Q: The target is an HTH domain-containing protein from Cyanobium usitatum.

Target sequence: MDFRKLCSALRLLETQGGDARIADAQIIALLMERGPQTYEQLCSHLALSNSAVSRTVQRLSAINRKGKPGFGLVAVERDPREGRRYLALLSQRGRVFLDGIEAS

Starting binder: MGEETVESIVEDIERYLREQLGEDAAREFREIVKELRRENKDGDDLNALAIKILKAGLRIVEENQQ

All structures and outcomes here come from computation, not measurement.

What does I9Y, in the binder's first helix, do?

A: The modelled interaction gets weaker. I9 rests against the target's I22, whereas the tyrosine mutant has no reliable placement on the target. The ring may be too bulky for this spot.

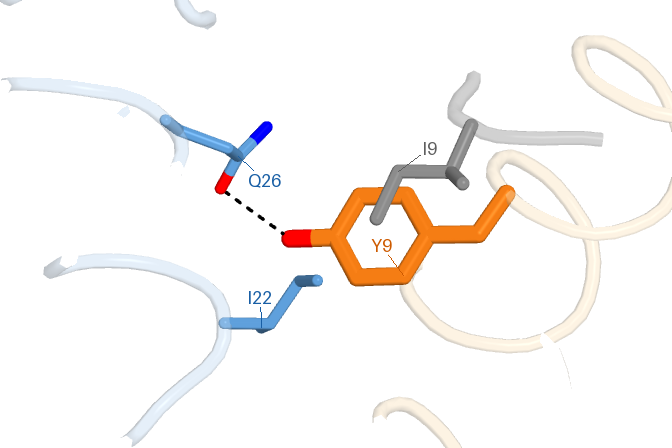
I9Y near the target's I22 and Q26, with the old side chain gray, the new one orange and target residues blue. Only one of the repeated predictions is pictured each time, with dashes for its possible hydrogen bonds; the description keeps to bonds found in a majority of the models.

Q: And D12K, in the same helix?

A: Predicted affinity is lower. Aspartate and lysine both just graze the target's M1, so reversing the charge adds no contact. The contacts don't explain the drop.

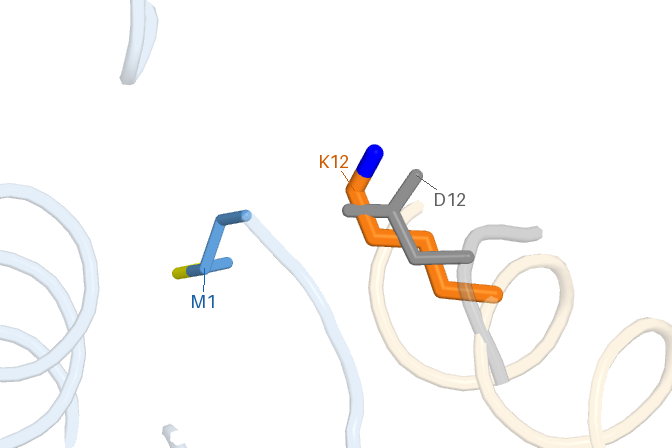
D12K beside the target's M1.

Q: What about G57I, in the third helix?

A: This mutant is much less likely to bind, by the model. G57 lies at the edge of the target's F3, and with isoleucine the binding arrangement becomes uncertain. Having no side chain, glycine probably leaves room that the target's ring needs.

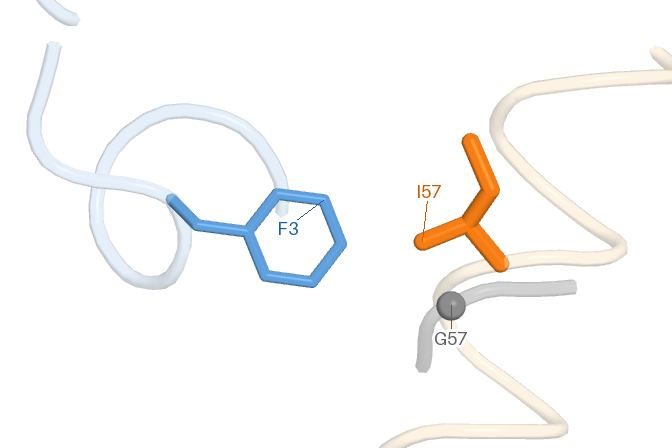
G57I with the target's F3.

Q: How does D12I fare?

A: The modelled interaction gets stronger, and D12I joins the running best. Where aspartate only brushed the target's M1, isoleucine nestles against both M1 and F3. A compact hydrophobic side chain seems to suit these nonpolar neighbours.

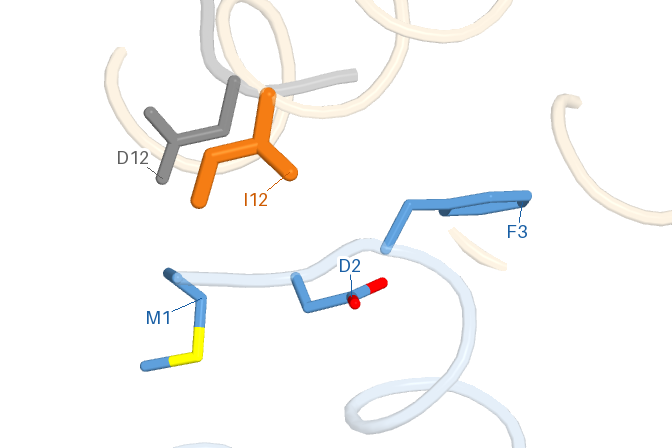
D12I near the target's M1, D2 and F3.

Q: What happens with I51V, in the third helix?

A: Predicted affinity falls sharply. I51 touches the target's L10 and I22, while valine keeps only L10. Being one carbon shorter apparently costs it the reach to I22.

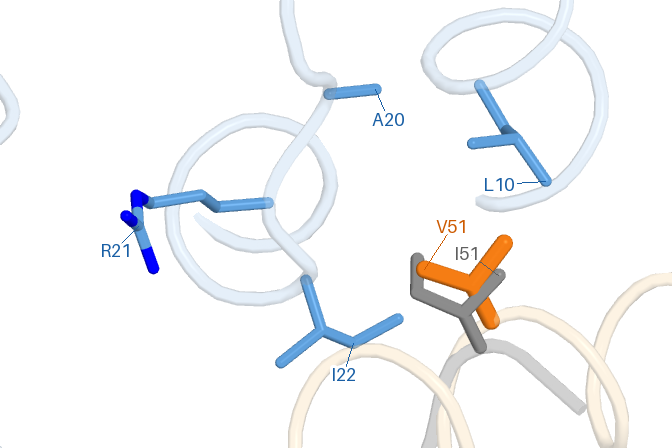
I51V among the target's L10, A20, R21 and I22.

Q: And K55N, a turn further along?

A: The modelled interaction gets much weaker. K55 lies along the target's L10 and forms a salt bridge with E14. Short, neutral asparagine hardly reaches either, and the binder's I12 also loses its hold on the target's M1 and F3. Lysine's length and charge both seem useful.

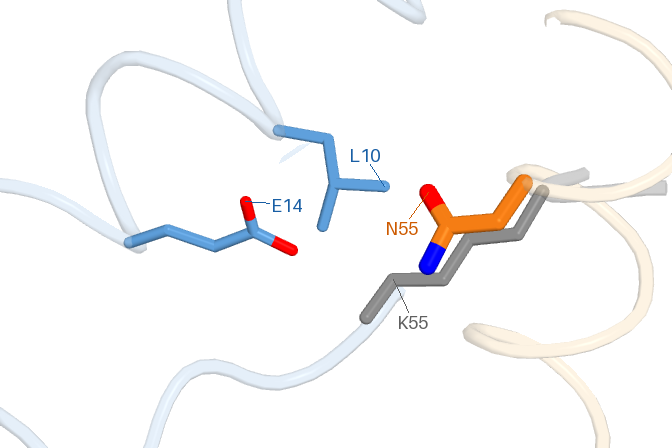
K55N with the target's L10 and E14.

Q: What does I9H do?

A: Binding becomes far less likely, by the model. In the running best, I9 meets the target's I22 and Q26, but histidine leaves the complex without a dependable arrangement. As with tyrosine, a flat ring with a polar group seems a poor substitute for an aliphatic side chain.

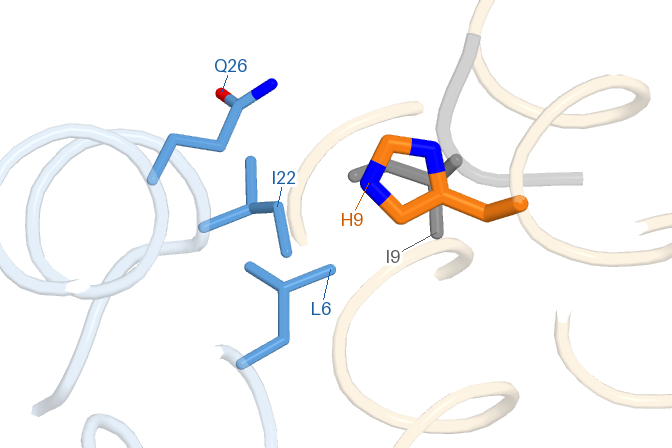
I9H near the target's L6, I22 and Q26.

Q: How about I13W, in the first helix?

A: Predicted affinity is much lower. I13 sits against the target's F3, and the tryptophan mutant cannot be placed with confidence. There is probably too little space for so large a side chain.

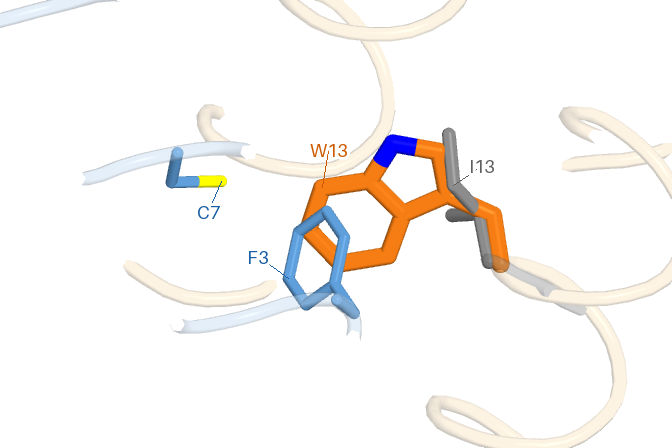
I13W, laid onto the earlier design's pose, with the target's F3 and C7.

Q: What comes of L58E, in the third helix?

A: Predicted affinity is higher, so L58E is carried forward alongside D12I. Glutamate keeps leucine's contact with the target's C7 and adds a salt bridge to R11, while the binder's L54 gains contact with C7. A polar tip may suit the arginine's surroundings, though this mutant alone cannot show whether the charge matters.

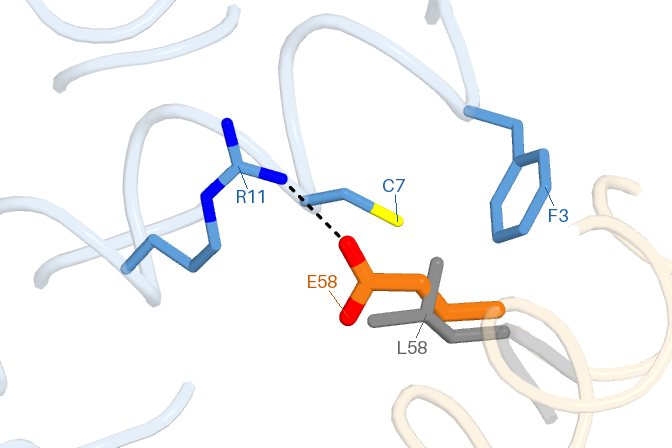
L58E near the target's F3, C7 and R11.

Q: And Y16R, in the first helix?

A: The modelled interaction weakens greatly. Y16 leans on the target's F3 and R4, whereas the arginine mutant has no trustworthy fit. It gives up the aromatic ring and puts a positive charge near R4, either of which could hurt.

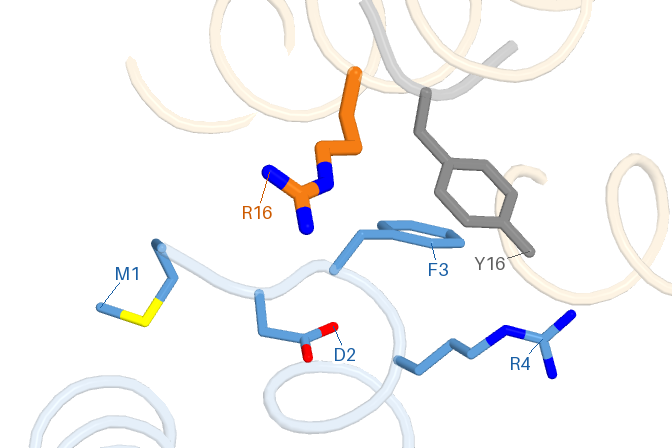
Y16R with the target's M1, D2, F3 and R4.

Q: What does I51T do?

A: By the model, it is much less likely to bind. In the current running best, I51 contacts the target's R21 and I22. Threonine loses both and only skims L10. Taken with valine, this suggests that the position needs isoleucine's full hydrophobic reach.

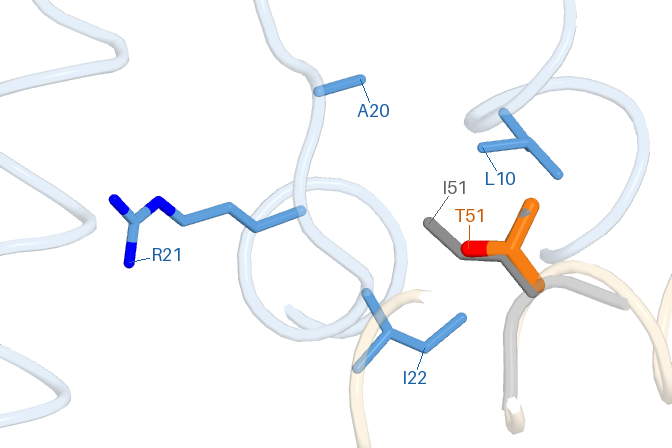
I51T among the target's L10, A20, R21 and I22.

Q: How does I12Y compare?

A: Predicted affinity goes down. Tyrosine keeps contact with the target's F3 and hydrogen-bonds to the backbone of M1 and F3. However, isoleucine's packing against M1 disappears, and the binder's Y16 loses the target's R4. The new hydrogen bonds apparently don't make up for the lost packing.

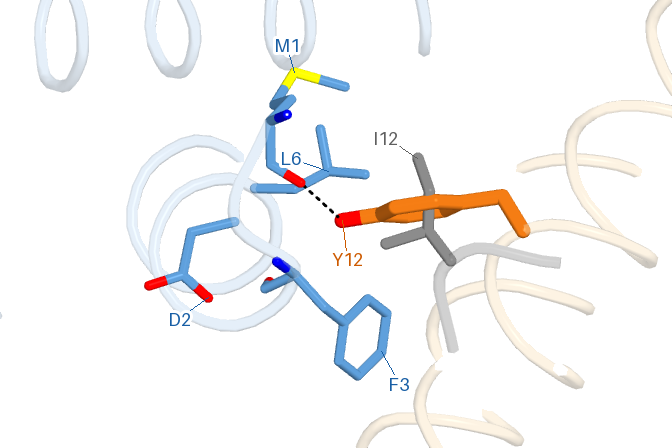
I12Y near the target's M1, D2, F3 and L6.

Q: What about E58Q?

A: Predicted affinity is about the same, and the running best keeps E58. Glutamine still touches the target's C7 but lacks the salt bridge to R11. The bridge therefore seems dispensable, and the advantage over leucine may come from the shape and polarity that glutamate and glutamine share.

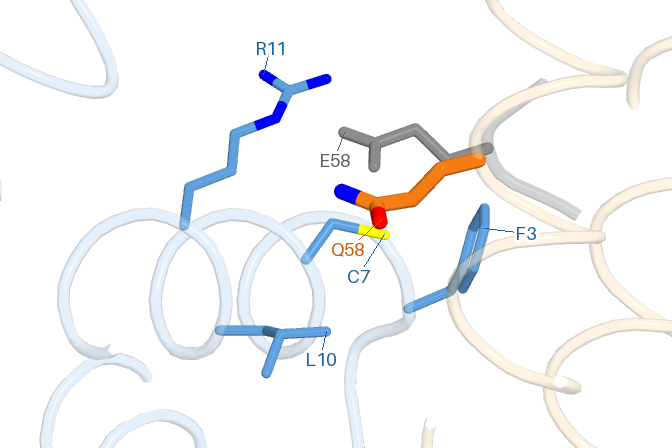
E58Q with the target's F3, C7, L10 and R11.

Q: What happens with Y16V?

A: The modelled interaction is weaker. Valine retains tyrosine's contact with the target's F3 but not with R4. Tyrosine's broad ring seems able to span both neighbours in a way that neither valine nor arginine reproduces.

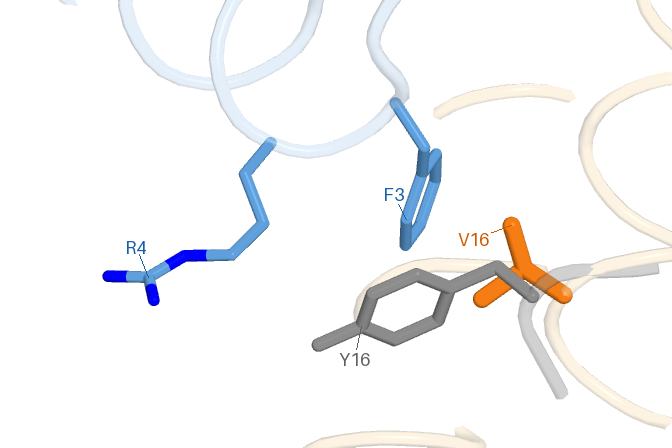
Y16V beside the target's F3 and R4.

Q: And K55I?

A: Predicted affinity drops steeply. Lysine's contact with the target's L10 and its salt bridge to E14 both vanish, and isoleucine makes no lasting contact of its own. Hydrophobicity alone is apparently not enough, since isoleucine, like asparagine, lacks the reach and the positive tip.

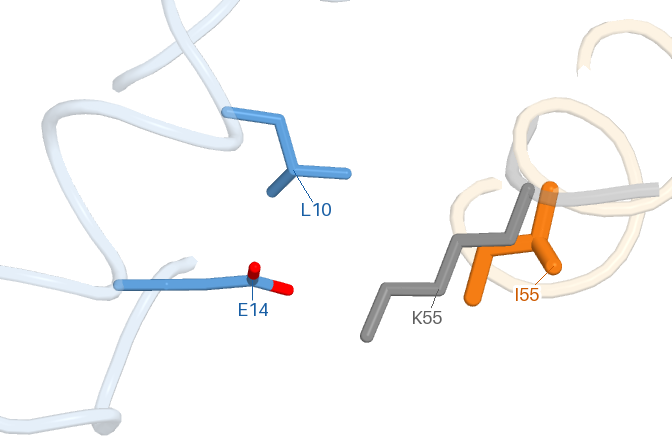
K55I with the target's L10 and E14.

Q: What does N47Y, in the third helix, do?

A: The model makes binding far less likely. N47 lies against the target's R21 and hydrogen-bonds to the backbone of I22. With tyrosine, no convincing arrangement emerges, perhaps because the ring cannot fit so close to this target loop.

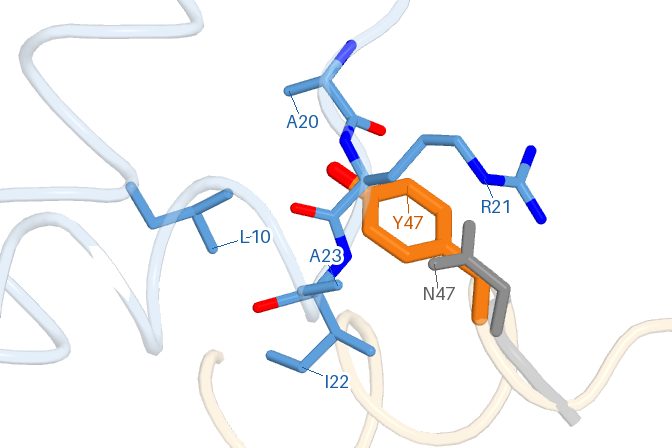
N47Y, laid onto the earlier design's pose, with the target's L10, A20, R21, I22 and A23.

Q: And N47G?

A: The modelled interaction becomes much weaker. Glycine loses the contact with the target's R21 and the hydrogen bond to I22, which it now scarcely meets. Since both a larger and a smaller residue do badly, asparagine's size and amide group probably match this site closely.

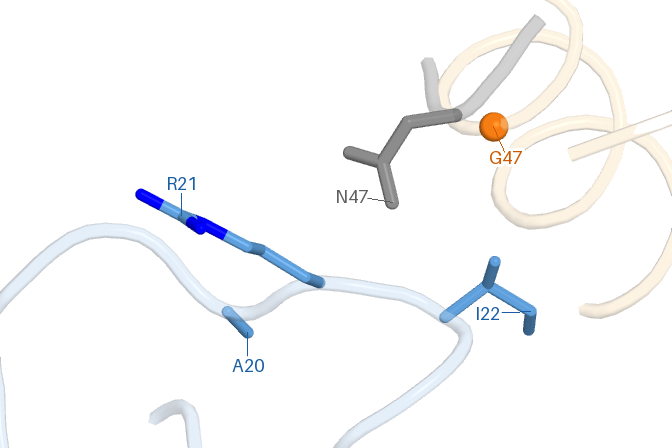
N47G near the target's A20, R21 and I22.

Q: How does I13T fare?

A: This mutant is more likely to bind, by the model, and becomes the running best. Threonine keeps isoleucine's contact with the target's F3, and the binder's T5 now meets the target's I22. A smaller side chain may let the first helix settle closer, which would fit tryptophan's poor result.

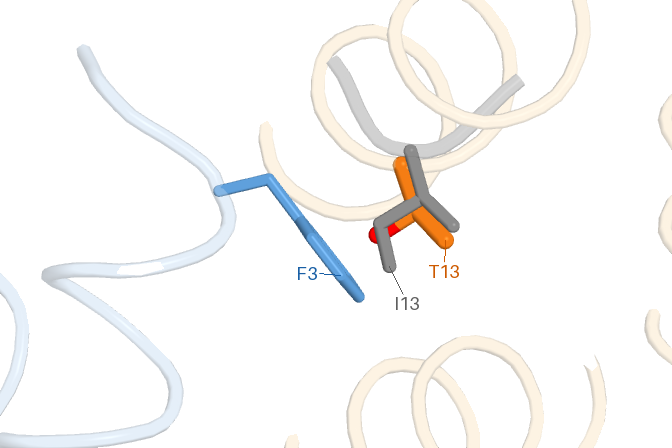
I13T beside the target's F3.

Q: Which design is best overall?

A: The one carrying D12I/I13T/L58E. Its predicted affinity is much higher than that of the starting binder, and its interface is modelled with confidence.

Final binder: MGEETVESIVEITERYLREQLGEDAAREFREIVKELRRENKDGDDLNALAIKILKAGERIVEENQQ

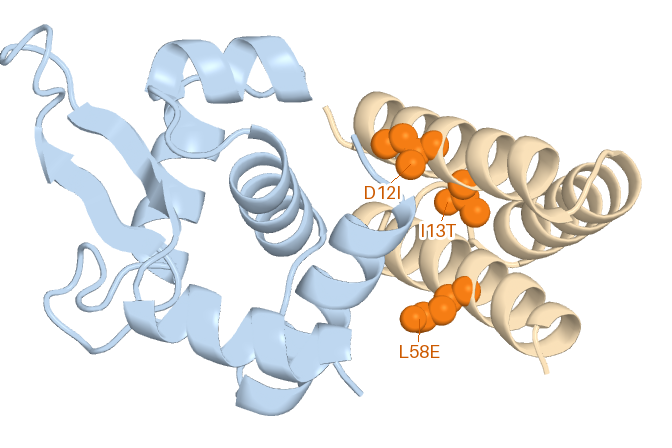
The final complex, with the target pale blue, the binder pale orange and the side chains that differ from the start as orange spheres.

Q: What does this target want from a binder?

A: The predictions favor close, largely hydrophobic packing around the target's F3 and I22. The binder's I12, T13, Y16, L54 and V61 surround F3, while its T5, I9, A50 and I51 meet I22. L54 also reaches the target's L6, C7 and L10, although no mutant tests it.

Around F3, the model prefers compact, nonpolar isoleucine at binder position 12, small threonine at 13, tyrosine at 16 to reach the target's R4, and glycine at 57 to leave room. Around I22, it prefers isoleucine at both 9 and 51.

Among the polar contacts, the predictions favor the binder's N47 for its hydrogen bond to the target's I22 backbone, and K55 for its reach across L10 to E14. At binder position 58, glutamate and glutamine serve about equally well.

The changes they disfavor are rings at binder positions 9, 12, 13 and 47, bulk at 57, a positive charge at 12 or 16, and shorter side chains at 16, 47, 51 and 55.